Client: The target is ferredoxin from Cyanophyceae.

Target sequence: MNQEAITNLEKLGLQKIQRHIFLCADQTKPKCCSHEEGLESWNYLKRRLKELGLDQPSADPPCFVFRTKANCLRVCEGGPILLIYPEGVWYQKVTPIAIERIIQEHLLNNQIVTDYLLLRHDLPHSELNITSQNDDS

Starting minibinder: SPLAFAKTLLKYFRRILRKMERKGKSKAKLAAIVERNLAEAKEKGKTSPSVAVLYERLKPLLAEVEAMGEGEIDPNKDGVDDADD

Structure prediction before any mutation:
Amino acid sequence: MNQEAITNLEKLGLQKIQRHIFLCADQTKPKCCSHEEGLESWNYLKRRLKELGLDQPSADPPCFVFRTKANCLRVCEGGPILLIYPEGVWYQKVTPIAIERIIQEHLLNNQIVTDYLLLRHDLPHSELNITSQNDDS
Amino acid sequence: SPLAFAKTLLKYFRRILRKMERKGKSKAKLAAIVERNLAEAKEKGKTSPSVAVLYERLKPLLAEVEAMGEGEIDPNKDGVDDADD
């Protein structure tokens, strides 16, 4: 029915995403941090993922990281707030320094950066009947 | 490596400085950015060698920013620098 949207999703390589980062930035109300602080961190993240080729689908090793600038993640203190799925890791006070550590330690070496860790919560496994998830390539 | 980590962040900060200068933006805004990151680096450098190296490299960058636009910036007046914003 909406084939154009499906084609656009496939062009983004969504079936190849290994991680999805949400960063609270560009907020209408800057409750967790100033608007300037949020944009600093967002612009750093965006540029670094691009420089490392992490913002594009990859095959070996798979390391594609999707990113979304969120107006609000409902954590109204200790921003900028950064969330990574599927690990369910929430980071606080995510400055450009913190982002570079997250990239090097978490994204590239699978180690949580405890200095900025707020909380970790893996989401429950879905009980949906899904016949195929990620190996149709 | 700690040195590569510091160089990566310094490259980013210097790129922003150059962009702000070309657009005629306030150097006080860039100084604030560098100051926040310098404070973070000082604290986190106690437990991270990479961040410790960055701390030592950010100190001269802050001095460069403070000297650029005003000519006679006095670092000892940091308690009163926010008067005109």

Consultant: All structures and binding outcomes here are computed predictions, not measurements.

Client: Does the variant with glycine in place of binder Glu40 and serine in place of Val51 outperform the starting design, our parent?

Consultant: No, it is predicted to underperform badly. Binder Glu40, in helix 2, rests against target Ile97 and hydrogen-bonds to Tyr116, while Val51, in helix 3, meets target Ile97 and Arg101. The variant has no reliable pose, perhaps because smaller residues leave Ile97 uncovered.

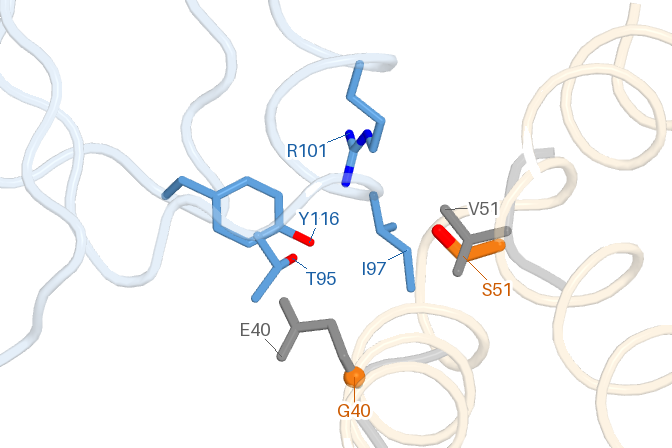
Glycine at 40 and serine at 51 near target Ile97 and Arg101, with old side chains gray, new ones orange and target residues blue. Only one of the repeated predictions is pictured each time, with dashes for its possible hydrogen bonds; only those that persist from model to model count as bonds in the text.

Client: Is glutamine in place of Ser48, with arginine in place of Leu54, expected to enhance or reduce affinity?

Consultant: To reduce it sharply. Loop residue Ser48 only grazes target Arg101, but Leu54, in helix 3, lies against target Ile97, where a charge probably fits poorly.

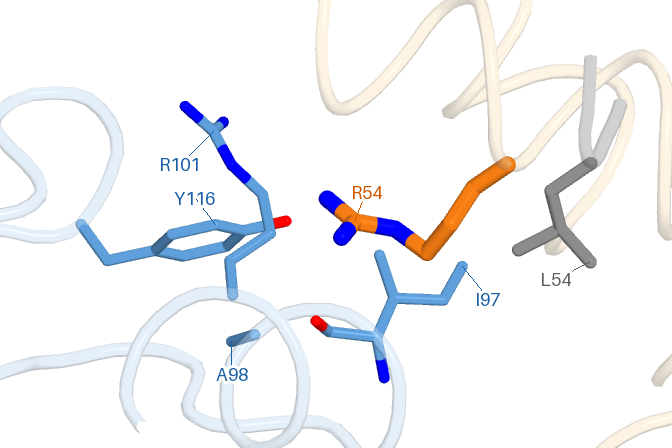
Arginine at 54, overlaid on the parent's pose, near target Ile97 and Arg101.

Client: Is aspartate in place of Thr8, with glycine in place of binder Glu40, favourable for binding?

Consultant: Very unfavourable, as modelled. Thr8, in helix 1, contacts target Arg48. Aspartate might suit that neighbour, but glycine removes the side chain reaching target Tyr116 and may loosen helix 2.

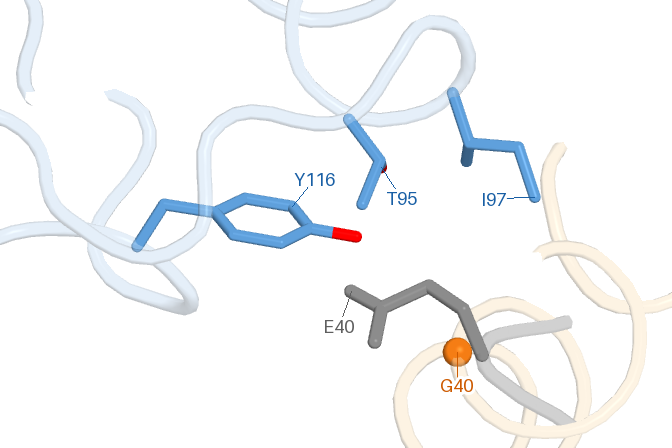
Glycine at 40, overlaid near target Ile97 and Tyr116.

Client: Do phenylalanine in place of Asn37 and tryptophan in place of Ser48 damage binding?

Consultant: They do; predicted binding suffers greatly. Asn37, in helix 2, skims target Thr95, Pro96 and Ile97, as Ser48 does Arg101. One or both rings may lack room.

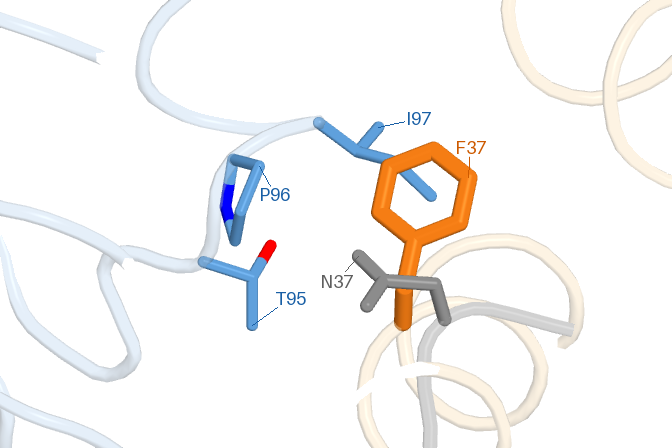
Phenylalanine at 37, overlaid near target Thr95, Pro96 and Ile97.

Client: How would methionine in place of Ala41 and tyrosine in place of Thr47 change the interaction?

Consultant: They are expected to weaken it greatly. In helix 2, Ala41 brushes target Ile97 and Thr47 hydrogen-bonds to target Asp115. Larger residues could crowd the site and break that bond.

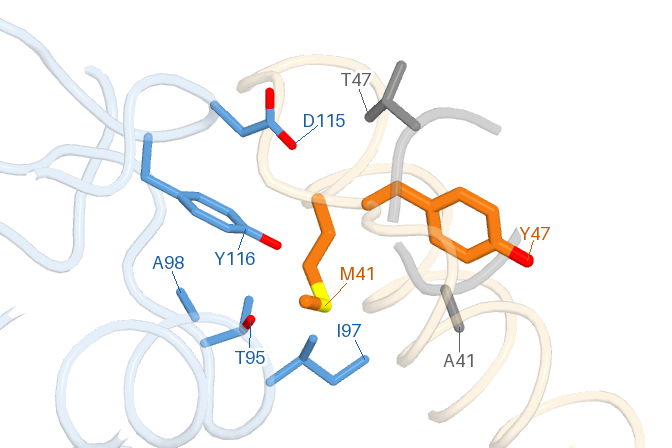
Methionine at 41 and tyrosine at 47, overlaid near target Ile97 and Asp115.

Client: Predict the consequence of histidine in place of Tyr12 and lysine in place of Arg36.

Consultant: Probably much weaker engagement. Tyr12, in helix 1, hydrogen-bonds to the backbone of target Glu40 and leans on Tyr44. Arg36, in helix 2, forms salt bridges with target Glu37 and Glu40. The shorter replacements may not keep those links.

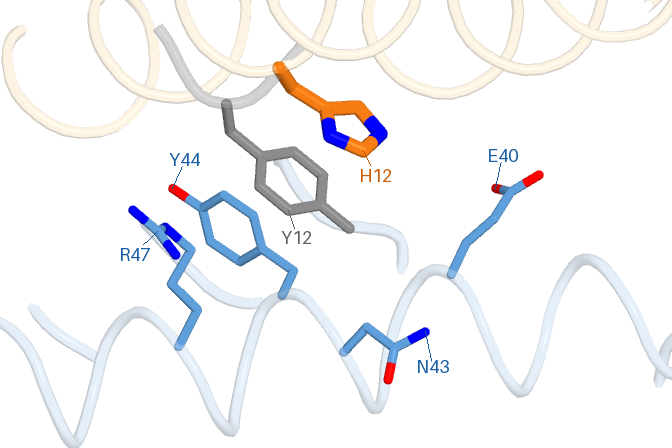
Histidine at 12, overlaid near target Glu40 and Tyr44.

Client: Does glutamate in place of Tyr12, with lysine in place of binder Glu40, outperform the parent?

Consultant: No, it is predicted to fall far short. Glutamate trades ring packing for a charge that target Glu40 may repel, while lysine cannot accept a hydrogen bond from target Tyr116.

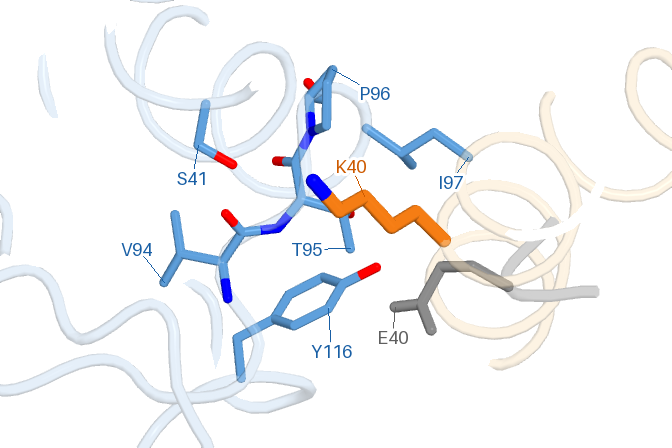
Lysine at 40, overlaid near target Ile97 and Tyr116.

Client: Should methionine in place of binder Glu40 and alanine in place of Val51 enhance or reduce affinity?

Consultant: A large reduction is expected. Methionine keeps contact with target Ile97 but loses Tyr116, and alanine no longer steadily reaches Ile97 or Arg101. Either loss could matter.

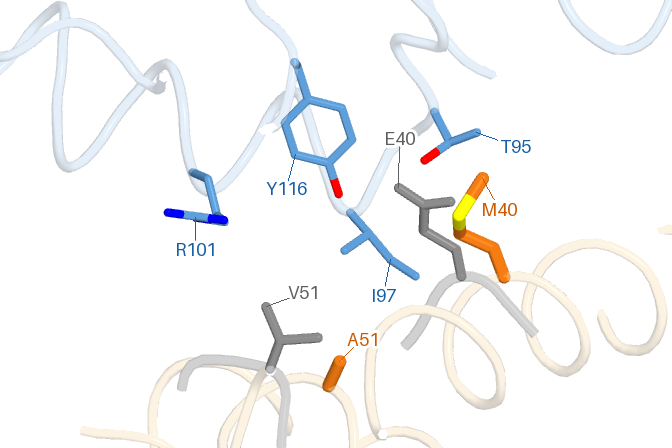
Methionine at 40 and alanine at 51 with target Ile97, Arg101 and Tyr116.

Client: State whether asparagine in place of Lys29, with histidine in place of Thr47, is favourable.

Consultant: Strongly unfavourable, by prediction. Lys29, in helix 2, hardly reaches target Glu36, so disturbing Thr47's bond to target Asp115 seems the likelier cause, though no dependable pose confirms it.

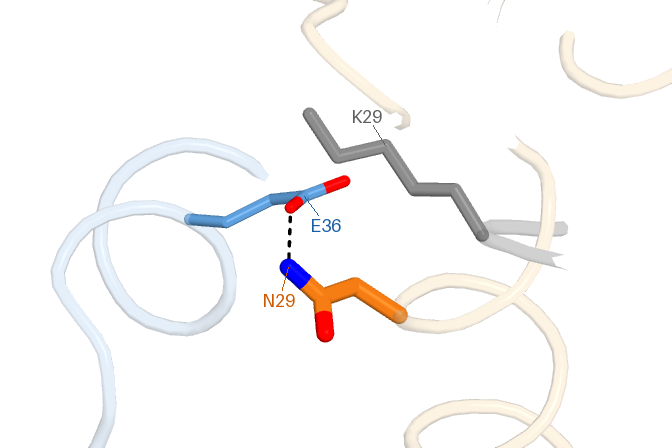
Asparagine at 29 with target Glu36.

Client: Assess whether tryptophan in place of Lys44 and phenylalanine in place of Val51 damage binding.

Consultant: They do; modelled binding suffers severely. Lys44, in helix 2, lies along target Asp115 and Tyr116. Tryptophan removes a complementary charge, and phenylalanine may overfill valine's space beside target Ile97.

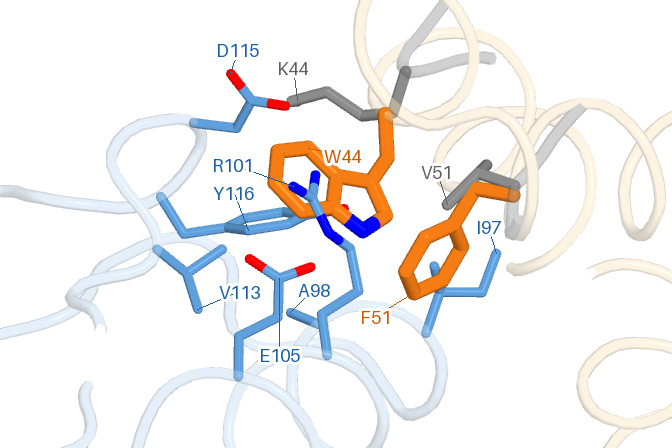
Tryptophan at 44 and phenylalanine at 51, overlaid near target Ile97, Asp115 and Tyr116.

Client: How would valine in place of binder Glu40 and glutamate in place of Ser48 change the interaction?

Consultant: Little change is predicted, so the parent stays. Valine contacts target Thr95 and Ile97 but gives up Tyr116. Glutamate gains a salt bridge to target Arg101, though near the like-charged Asp115. Gains and losses may cancel.

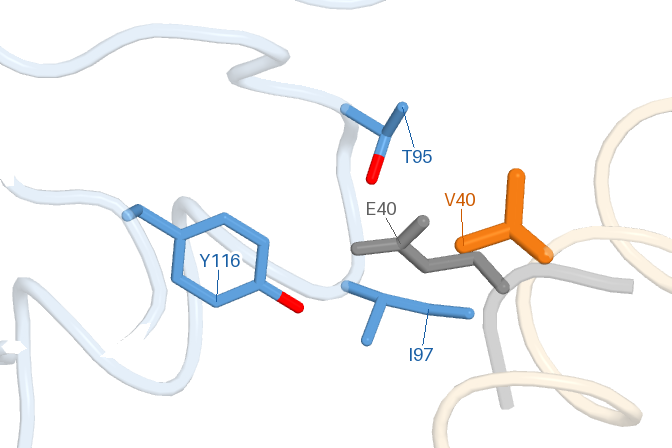
Valine at 40 with target Thr95, Ile97 and Tyr116.

Client: Predict the consequence of leucine in place of Ile33 and tyrosine in place of Asn37.

Consultant: Much stronger engagement is expected, and this becomes the parent. Tyrosine hydrogen-bonds to target Glu40 and presses against Pro96, which asparagine only skimmed. Leucine, also in helix 2, touches target Glu40 less than isoleucine did.

Elsewhere, binder Phe13 gains contact with target Ile97, Ser48 settles against target Arg101, and Lys44 bonds to the backbone of target Asp115, while binder Glu40 loses its packing against Tyr116. Tyrosine's reach may help, but neither substitution is tested alone.

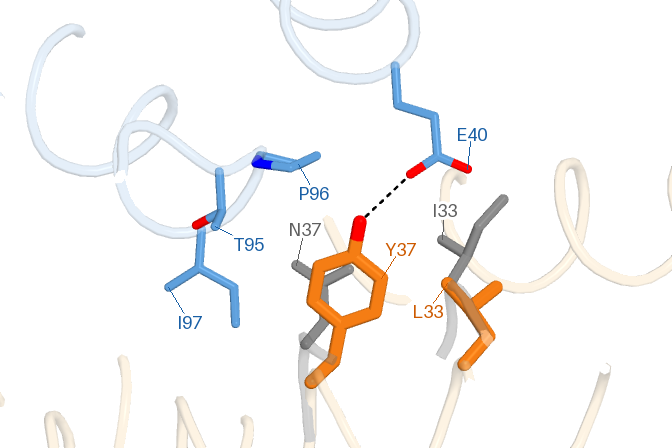
Leucine at 33 and tyrosine at 37 with target Glu40 and Pro96.

Client: Does glutamine in place of binder Glu40, with valine in place of Ala41, outperform this parent?

Consultant: No, its predicted binding is far weaker. Binder Glu40 now hydrogen-bonds to target Thr95 and Tyr116. Glutamine may bond less well, or branched valine may crowd target Ile97.

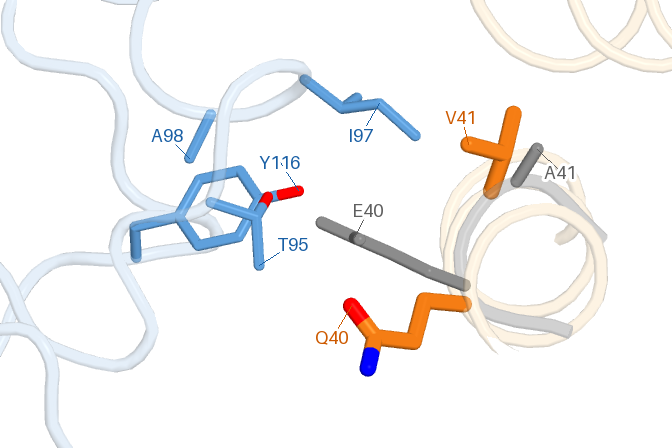
Glutamine at 40 and valine at 41, overlaid near target Thr95, Ile97 and Tyr116.

Client: Is leucine in place of both Phe13 and binder Glu40 affinity-enhancing or affinity-reducing?

Consultant: It is expected to be strongly reducing. Phe13, in helix 1, and binder Glu40 both contact target Ile97. Leucine may fit differently from the ring, and cannot supply glutamate's hydrogen bonds.

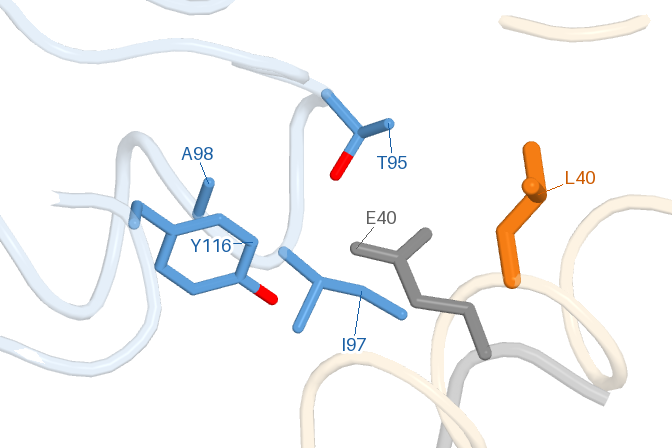
Leucine at 40, overlaid near target Thr95, Ile97 and Tyr116.

Client: Is glutamate in place of Leu9, with histidine in place of Tyr12, favourable or unfavourable?

Consultant: Highly unfavourable, as computed. Leu9, in helix 1, nestles among target Tyr44, Pro96, Ile97 and Glu100, and Tyr12 shares the first two. Glutamate would probably bury a charge beside another acid.

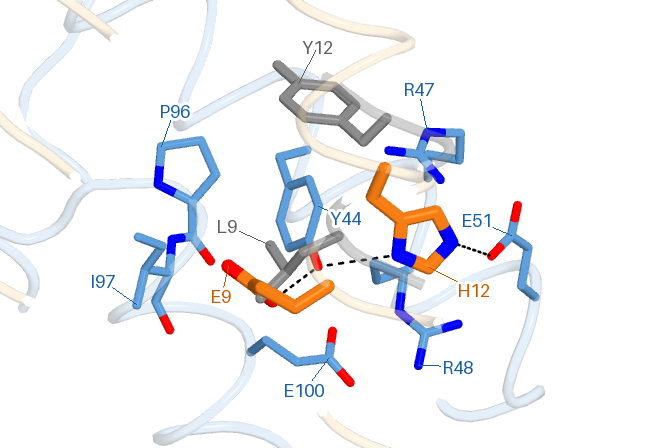
Glutamate at 9 and histidine at 12 with target Tyr44, Pro96 and Glu100.

Client: Do valine in place of binder Glu40 and histidine in place of Lys44 damage binding?

Consultant: They do; predicted binding drops steeply. Valine cannot hydrogen-bond to target Thr95 or Tyr116, and histidine may miss lysine's bond to the Asp115 backbone. Unlike the earlier valine variant, this one has no glutamate at 48 that might compensate.

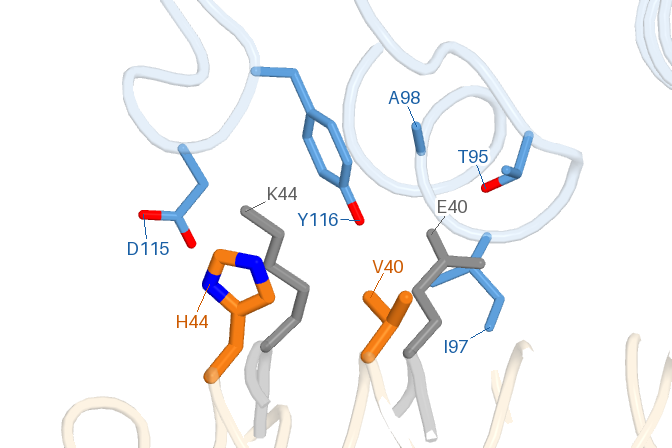
Valine at 40 and histidine at 44, overlaid near target Asp115 and Tyr116.

Client: How would histidine in place of Tyr12 and glutamine in place of Ile16 change the interaction?

Consultant: They are predicted to strengthen it, and both carry forward. Histidine keeps tyrosine's contacts with target Tyr44 and Pro96, and both hydrogen-bonds to and rests against target Glu40. Glutamine, in helix 1, touches that same glutamate as isoleucine did, and may suit a charged neighbour better. Binder Glu40 meanwhile loses its bond to target Tyr116. The earlier histidine variants may therefore have suffered from their partner substitutions.

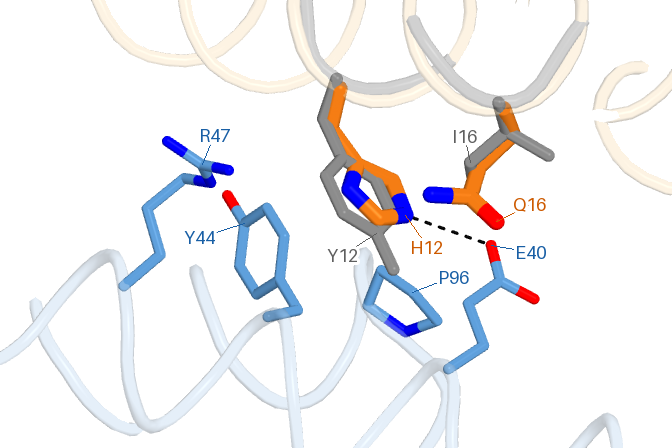
Histidine at 12 and glutamine at 16 with target Glu40, Tyr44 and Pro96.

Client: Predict the consequence of aspartate in place of Phe13 and tryptophan in place of Arg15.

Consultant: Far weaker engagement is expected. Arg15, in helix 1, sits against target Arg47, so tryptophan could relieve repulsion. However, its bulk may not fit, and aspartate puts a charge by hydrophobic target Ile97.

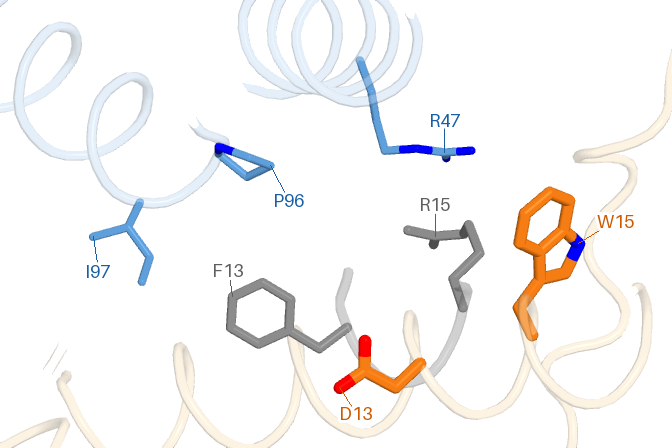
Aspartate at 13 and tryptophan at 15, overlaid near target Arg47 and Ile97.

Client: Does arginine in place of Glu21, with asparagine in place of Tyr37, outperform the parent?

Consultant: No, they are predicted to perform alike, so the parent stays. Position 21, in helix 1, makes no lasting target contact either way. Asparagine drops the bond to target Glu40, and Phe13 leaves target Ile97, but binder Glu40 regains its Tyr116 bond and Lys44 contacts target Asp115. Tyr37 thus seems dispensable in this setting.

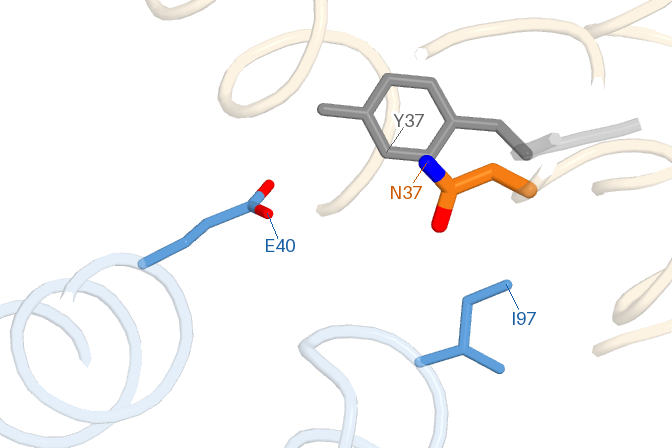
Asparagine at 37 with target Glu40 and Ile97.

Client: Which design ranks best overall?

Consultant: The one carrying His12, Gln16, Leu33 and Tyr37. Its predicted binding far exceeds the start's, and its interface is modelled with confidence.

Final sequence: SPLAFAKTLLKHFRRQLRKMERKGKSKAKLAALVERYLAEAKEKGKTSPSVAVLYERLKPLLAEVEAMGEGEIDPNKDGVDDADD

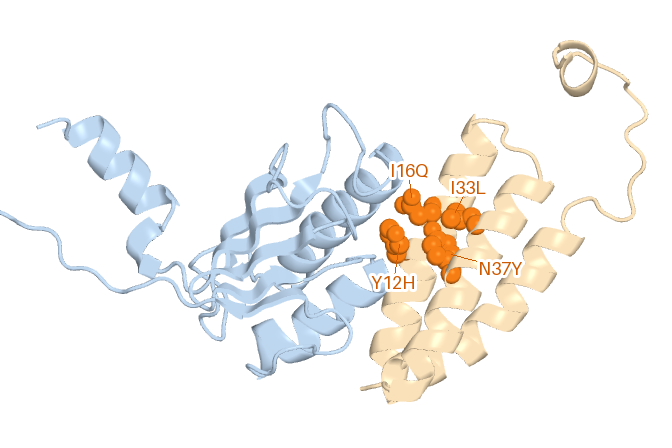
The final complex, with the target pale blue, the binder pale orange and side chains that differ from the start as orange spheres.

Client: What does this target want from a binder?

Consultant: The predictions favour hydrophobic cover around target Pro96 and Ile97, from binder Leu9, Phe13, Val51 and Leu54, with Phe5 against target Glu100 and Arg101. Around target Glu40 they favour polar partners such as His12 and Gln16, with Tyr37 optional. Along helix 2, they support glutamate at 40 by target Thr95, lysine at 44 by Tyr116, and a small hydrogen-bonding residue at 47 by Asp115.

They disfavour charges at binder positions 9, 13 and 54, shrinking or enlarging Val51, extra bulk at 41 and 47, and most replacements of binder Glu40. Because the substitutions come in pairs, each of these preferences remains an inference.